Interviewer: This site on myelin-associated glycoprotein mixes exposed tyrosine rings with charged side chains and backbone groups, so a binder has to cover greasy surfaces without stranding polar atoms.

The target sequence is: MIFLTALPLFWIMIAASRGGHWGAWMPSSISAFEGTCVSIPCRFDFPDELRPAVVHGVWYFNSPYPKNYPPVVFKSRTQVVHESFQGRSRLLGDLGLRNCTLLLSNLSPELGGKYYFRGDLGGYNQYTFSEHSVLDIIK

The starting minibinder, 89 residues long, is: MSDEKKEFELPNGFKLVIQGKFLFLYELRPDAKPPGELHLFAIYKLKEPVSDEKIVEVVKEYVEKNPKPGFEEVAEFMRENGVDVEIII

Folding the sequences together gives this model.
């Protein structure tokens, strides 16, 4: 019974696999001047075995729990975003290539805060990453 | 509807939070990093008032029978069972 007790050791091996995990990478903080544009460089990863036909994504702003639900910054499925971001956000990355790079335009002070990404491969295979970028807007 | 936050534990590691007209659905995912933290599964918005009991009953039924549901399928099931919602994320 060296390799396949099929229980704790098997799960440990799966948990140690780096290529089979959800992950996101972006700068922890970014500064930009009011009235300018800034990009949030972003890469993400998902288990290769899922083999999605289409990869979707959502960027959202600040906290998920305010009495004012989290503003959608970018949403690939519907292109509907919070009024604060209309005409101010565009995805530069190709989600099918695991690139979530976001462009924000015409920055104003109220856009300063935390930006989060959610990967959406369809069905159950969607993941809201805890990694975020803090955008500091300088006058 | 009340702006009070109401929390309900559901089968298969799901948790529902009802606040006003918003439904926040969370999941404990076994593949999460770090493990053991709740992950936001979806946010729905009620189009019409519905009792908390009805919402909980409907969502609980679906996630109990479907431990790996899609967030759009949960919304569709809610609509089919008298909980008319819009998907936020």
């Amino acid at each position: 019974m060296i390799f396949l007790t099929a229980l704790p050791l098997f799960w440990i091996m799966i948990a140690a696999s780096r290529g089979g995990h959800w992950g996101a990478w972006m700068p922890s903080s970014i500064s930009a001047f009011e009235g300018t544009c800034v990009s949030i460089p972003c890469r993400f990863d998902f288990p290769d075995e899922l083999r999605p036909a289409v990869v979707h994504g959502v960027w959202y702003f600040n906290s998920p729990y305010p009495k004012n639900y989290p503003p959608v910054v970018f949403k690939s499925r519907t292109q509907v975003v919070h009024e604060s971001f209309q005409g101010r956000s565009r995805l530069l990355g190709d989600l099918g290539l695991r690139n979530c790079t976001l462009l924000l335009s015409n920055l104003s002070p109220e856009l300063g805060g935390k930006y989060y990404f959610r990967g959406d491969l369809g069905g159950y295979n969607q993941y809201t990453f805890s990694e975020h970028s803090v955008l500091d807007i300088i006058k | 509807m009340s702006d009070e936050k109401k929390e309900f534990e559901l089968p298969n590691g799901f948790k529902l939070v009802i606040q006003g007209k918003f439904l926040f659905l969370y999941e404990l995912r076994p593949d999460a990093k770090p493990p053991g933290e709740l992950h936001l599964f979806a946010i729905y918005k009620l189009k019409e008032p519905v009792s908390d009991e009805k919402i909980v009953e409907v969502v609980k039924e679906y996630v109990e029978k479907n431990p790996k549901p899609g967030f759009e399928e949960v919304a569709e099931f809610m609509r089919e069972n008298g909980v008319d919602v819009e998907i936020i994320i």

How is each substitution judged?

Designer: Each design is compared with the current lead, initially the starting sequence. All structures and outcomes come from calculations on the interface, not from experiments.

Interviewer: Binder Lys68 sits in a loop, against target Tyr124. What does K68E do?

Designer: Predicted binding is greatly reduced, and no reliable complex emerges. Lysine's long chain and positive charge may suit the aromatic ring much better than a carboxylate does.

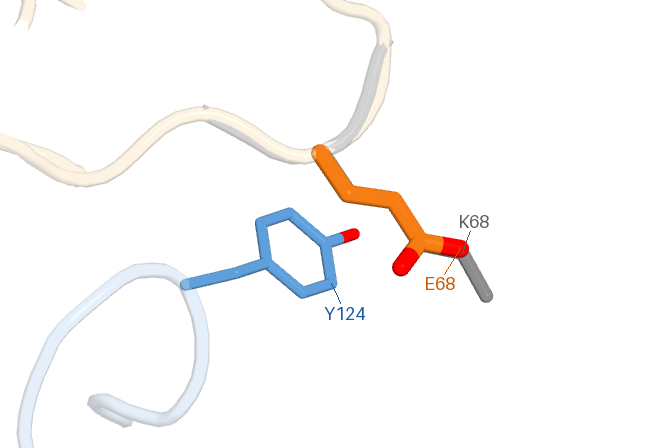
K68E is overlaid on the earlier pose, with the old side chain gray, the new one orange and target Tyr124 blue. Throughout, dashed lines are the polar contacts of just the one model drawn; the text follows the consensus of the predictions, so the two can differ.

Interviewer: And R29P? This binder loop arginine hydrogen-bonds to the backbone of target Tyr124 and Gln126, and lies against Tyr124 and Tyr127.

Designer: It is predicted to bind far worse, with no clear placement. Proline cannot donate those hydrogen bonds and may also distort the loop.

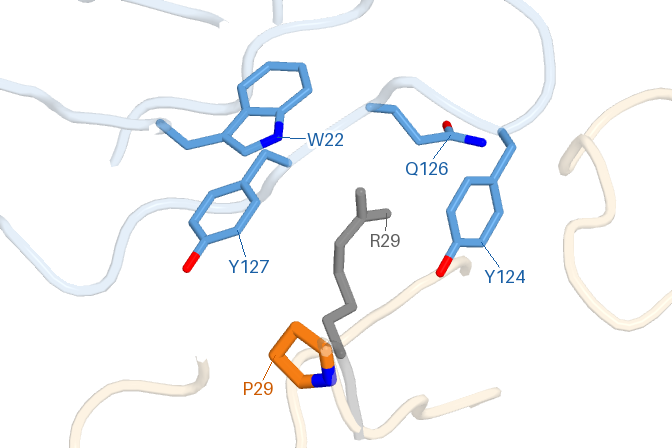
R29P is overlaid on the earlier pose beside target Trp22, Tyr124, Gln126 and Tyr127.

Interviewer: Glu72, in the binder's second helix, has no consistent target contact. What about E72F?

Designer: The calculation strongly disfavors it and leaves the binding mode uncertain. The contacts don't explain why.

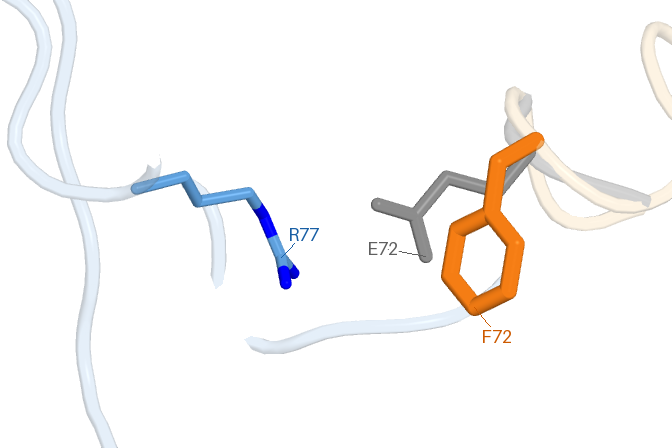
E72F is overlaid on the earlier pose near target Arg77.

Interviewer: P69Y replaces a binder loop proline that rests on target Tyr124. How does it fare?

Designer: Predicted affinity is much lower, without a dependable bound structure. Proline's compact, rigid ring may shape the loop to fit Tyr124.

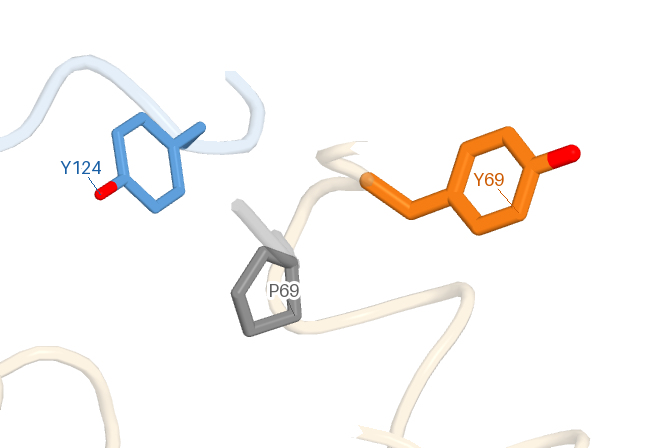
P69Y is shown with target Tyr124.

Interviewer: What if binder Glu72, which lacks a regular partner, shrinks through E72A?

Designer: Predicted binding is reduced, and placement is again uncertain. Both a large and a small nonpolar replacement lose, so glutamate's charge or polarity may matter.

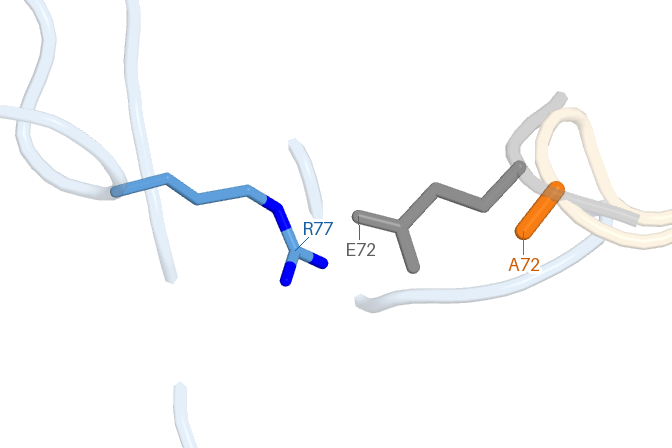
E72A is shown with target Arg77.

Interviewer: Leu40, on the binder's fourth strand, touches target Thr128, and its backbone hydrogen-bonds to Arg118 and Thr128. What happens with L40F?

Designer: That design is expected to be a weaker binder, and its orientation is unresolved. The larger ring may keep the backbone from reaching its partners.

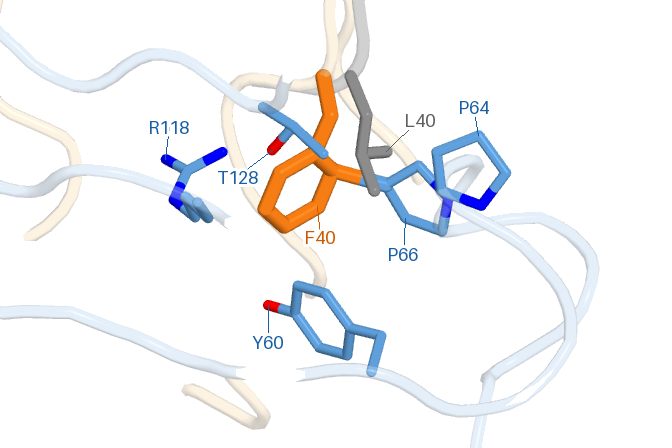
L40F appears among target Tyr60, Pro64, Pro66, Arg118 and Thr128.

Interviewer: Phe71, in the binder's second helix, leans on target Gln126. What does F71T give?

Designer: Predicted binding is improved, making this the current lead. Thr71 hydrogen-bonds to target Arg118, and the backbone of binder Ile87 gains a hydrogen bond to target Lys75. A small hydroxyl-bearing side chain plausibly suits this polar patch better than a phenyl ring.

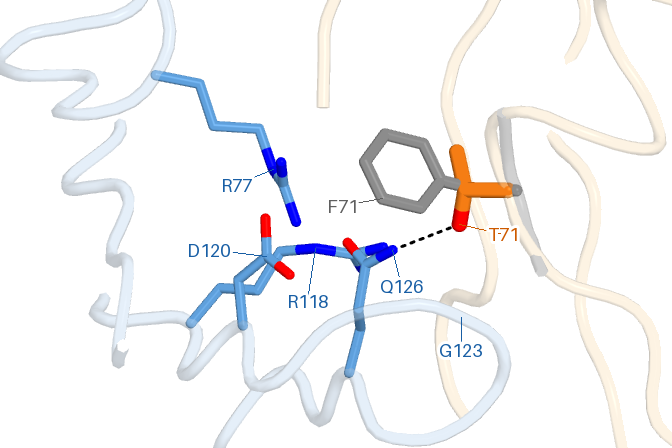
F71T appears with target Arg77, Arg118, Asp120, Gly123 and Gln126.

Interviewer: With F71T carried forward, binder loop residue Ala32 only grazes target Tyr127. How about A32H?

Designer: It is predicted to bind worse. His32 settles against Tyr127 and binder Arg29 gains a hydrogen bond to target Tyr124, but Thr71 loses its bond to target Arg118. That loss may outweigh the gains.

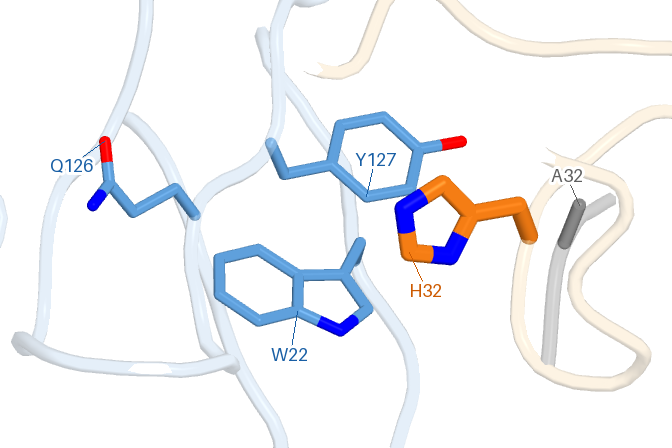
A32H is drawn with target Trp22, Gln126 and Tyr127.

Interviewer: Ala42, on the binder's fourth strand, makes marginal contact with target Arg118. What comes of A42Y?

Designer: Predicted affinity is lower. Tyr42 hydrogen-bonds to the backbone of target Gly123, and binder Phe41 meets target Tyr124. However, binder Leu40 and Thr71 lose their respective bonds to target Thr128 and Arg118, suggesting that the added bulk displaces its neighbours.

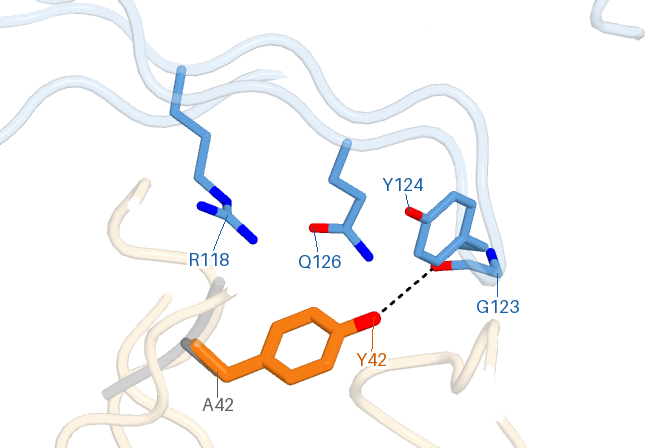
A42Y is drawn with target Arg118, Gly123, Tyr124 and Gln126.

Interviewer: Ile89 ends the binder's fifth strand, against target Tyr60 and Arg118. And I89E?

Designer: It is disfavored by the calculation. Glu89 forms salt bridges with target Lys75 and Arg118 and hydrogen bonds to Tyr60 and Tyr69. But the binder shifts, losing the hydrogen bonds from its Thr71 and Ile87, along with Leu40's packing against target Thr128. The new pairings probably cannot repay that rearrangement and the cost of stripping water from a charge.

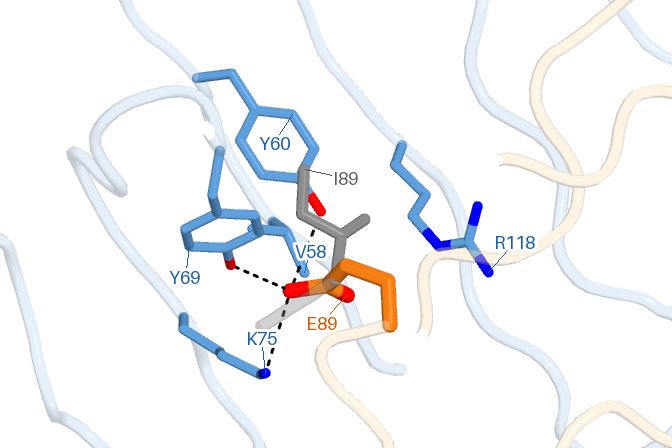
I89E is shown among target Val58, Tyr60, Tyr69, Lys75 and Arg118.

Interviewer: In the current lead, binder loop residue Lys33 just brushes target Tyr127. What does K33A do?

Designer: Predicted binding is reduced. Alanine keeps that faint contact, but binder Thr71 and Ile87 lose their hydrogen bonds to the target. The local contacts don't explain those losses.

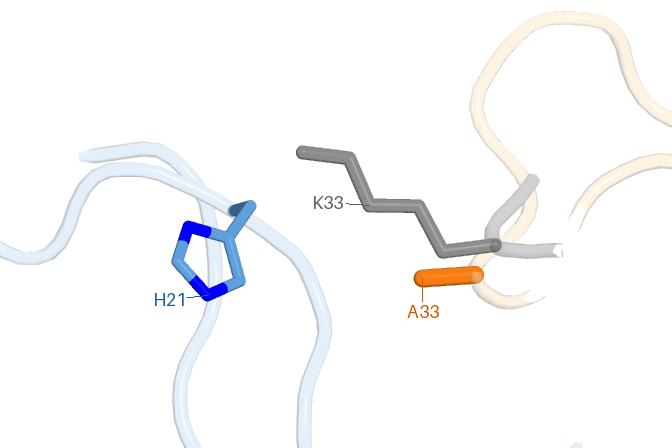
K33A is shown with target His21.

Interviewer: And K33P, at that same lightly engaged lysine?

Designer: The expectation is a weaker binder. The Pro33 backbone hydrogen-bonds to target Tyr127, and binder Ala32 rests against that tyrosine, but Thr71 loses its bond to target Arg118. A stiffer loop may compromise the fit elsewhere.

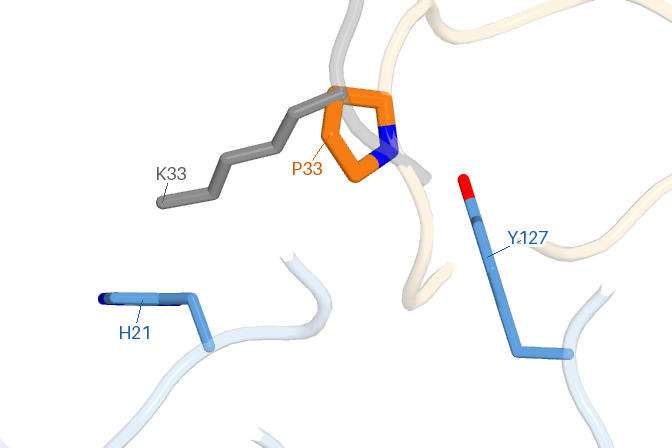
K33P is shown with target His21 and Tyr127.

Interviewer: Ile88, on the binder's fifth strand, hydrogen-bonds through its backbone to target Lys75. What about I88Y?

Designer: Predicted affinity is higher, so F71T+I88Y becomes the current lead. Tyr88 keeps that bond, lies against target Tyr69, Pro70 and Val72, and hydrogen-bonds to the backbone of the latter two. Binder Gln19 and Ile89 gain contacts with target Asn68 and Val72, respectively, although Thr71's bond to Arg118 goes. Tyrosine seems to suit this target loop by offering both a broad ring and a hydroxyl.

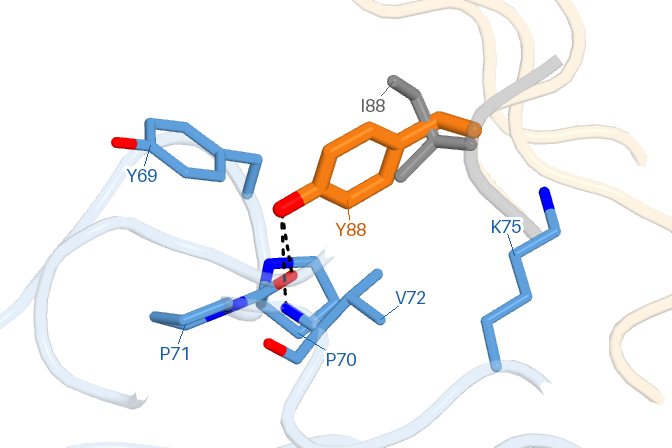
I88Y appears with target Tyr69, Pro70, Pro71, Val72 and Lys75.

Interviewer: Glu27, on the binder's third strand, both touches and hydrogen-bonds to target Tyr124. How does E27K compare?

Designer: It is predicted to bind worse. Lys27 still touches the tyrosine but loses the hydrogen bond, and other contacts disappear, including those of binder Asp3 and Gln19 with target Asn68. This position probably needs a hydrogen-bond acceptor, which lysine's side chain lacks.

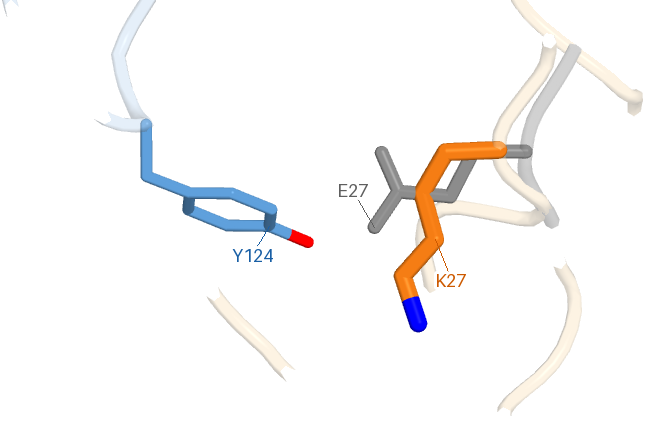
E27K appears with target Tyr124.

Interviewer: Binder Leu40 still contacts target Thr128, with backbone bonds to Arg118 and Thr128. What follows from L40V?

Designer: Predicted binding is sharply reduced. Val40 keeps only the bond to Arg118, and binder Tyr88 and Ile89 lose interactions with target Val72. Since phenylalanine also loses, leucine's particular reach and shape appear to matter beyond simple greasiness.

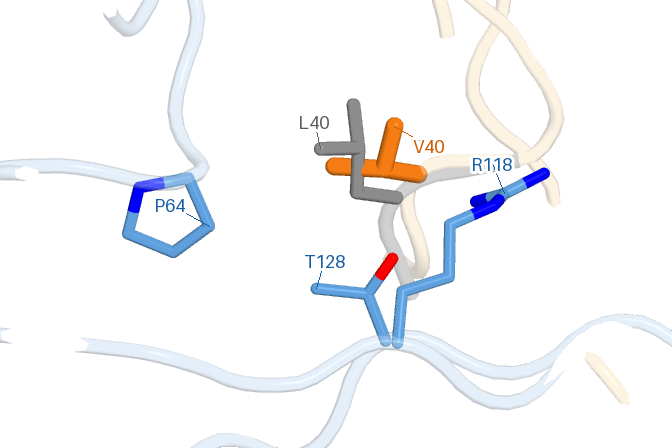
L40V is drawn with target Pro64, Arg118 and Thr128.

Interviewer: Binder Lys33 now lies against target His21, and its backbone hydrogen-bonds to Tyr127. What about K33V?

Designer: The calculation disfavors it. The backbone bond survives, but the His21 contact goes, as do the contacts of binder Asp3 and Gln19 with target Asn68. Alanine, proline and valine all lack lysine's length and charge, either of which may help position this loop.

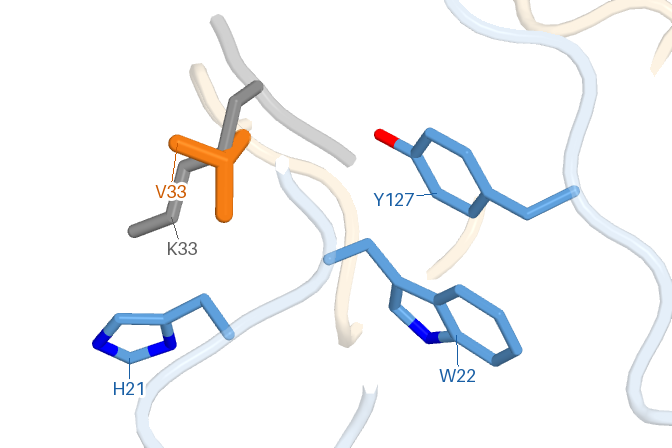
K33V is drawn with target His21, Trp22 and Tyr127.

Interviewer: Binder Ala32 still hardly reaches target Tyr127. What does A32H do on top of F71T+I88Y?

Designer: Here it is predicted to bind better and becomes the current lead. His32 hydrogen-bonds to target Tyr127 and Ser130, while the backbones of binder Asp31 and Lys33 gain bonds to those residues, respectively. Binder Thr71 trades a hydrogen bond with target Gln126 for one with Arg118. Only I88Y separates this from the earlier A32H design, so Tyr88 may seat the binder in a way that lets histidine find these partners.

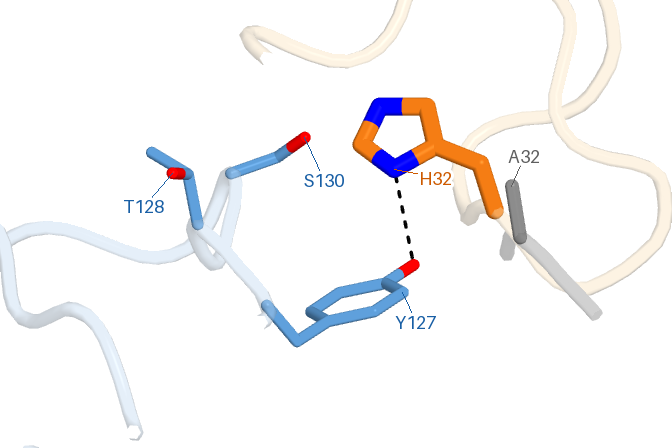
A32H is shown with target Tyr127, Thr128 and Ser130.

Interviewer: Gln19, on the binder's second strand, rests against target Asn68. What is the effect of Q19Y?

Designer: Predicted affinity is lower. Tyr19 keeps the contact and adds a hydrogen bond to Asn68, but binder Asp3 loses its own bond there. The two may compete for the same partner.

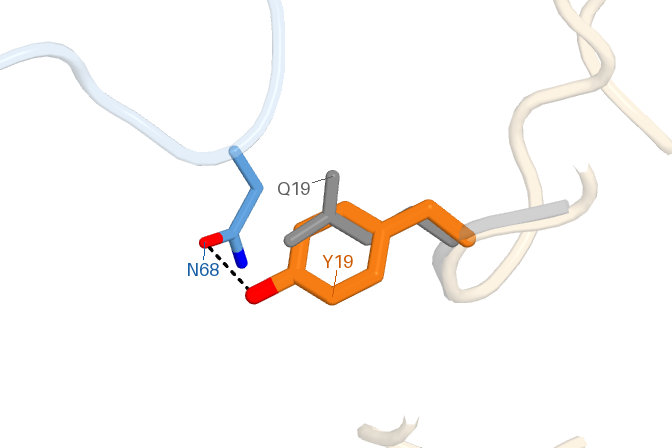
Q19Y is shown with target Asn68.

Interviewer: Which design comes out best overall?

Designer: A32H+F71T+I88Y, which has a confidently modelled interface and is predicted to bind far better than the start.

Its sequence is: MSDEKKEFELPNGFKLVIQGKFLFLYELRPDHKPPGELHLFAIYKLKEPVSDEKIVEVVKEYVEKNPKPGTEEVAEFMRENGVDVEIYI

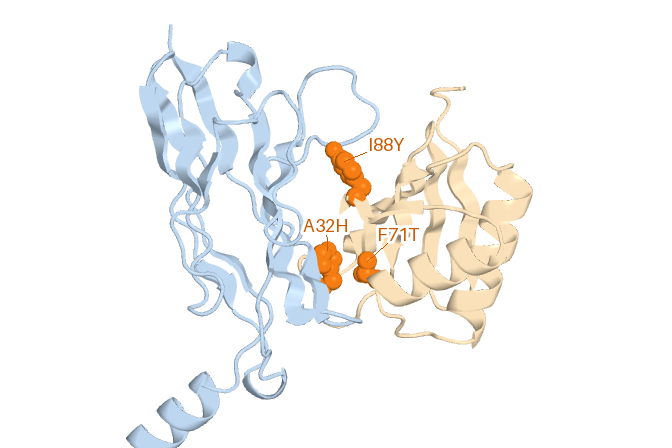
The whole final complex has the target in pale blue and the binder in pale orange, with side chains changed by A32H+F71T+I88Y as orange spheres.

Interviewer: So what does this target want from a binder?

Designer: The predictions favor side chains that add hydrogen bonds while preserving the wider fit. That means tyrosine at binder position 88, covering the target loop from Tyr69 to Val72, and a small polar threonine at 71, facing target Arg118. Histidine at 32 bridges target Tyr127 and Ser130, but is favored only with Tyr88 present.

They also favor keeping binder Leu40 against target Thr128, with its backbone bonded to Arg118 and Thr128. Around target Tyr124, they favor the binder's acceptor Glu27, long basic Arg29 and Lys68, and compact Pro69. Binder Lys33 and Glu72 are preferred over their nonpolar replacements. In the final model, Glu72 forms a salt bridge with target Arg77, despite lying near the like-charged Asp120.

The calculations disfavor reversing charges beside target Tyr124, resizing binder Leu40, putting proline at binder position 29 or 33, and placing tyrosine at 19 or 42 or glutamate at 89. Several of those substitutions gain a local bond while losing others, so each new contact needs weighing against the whole interface.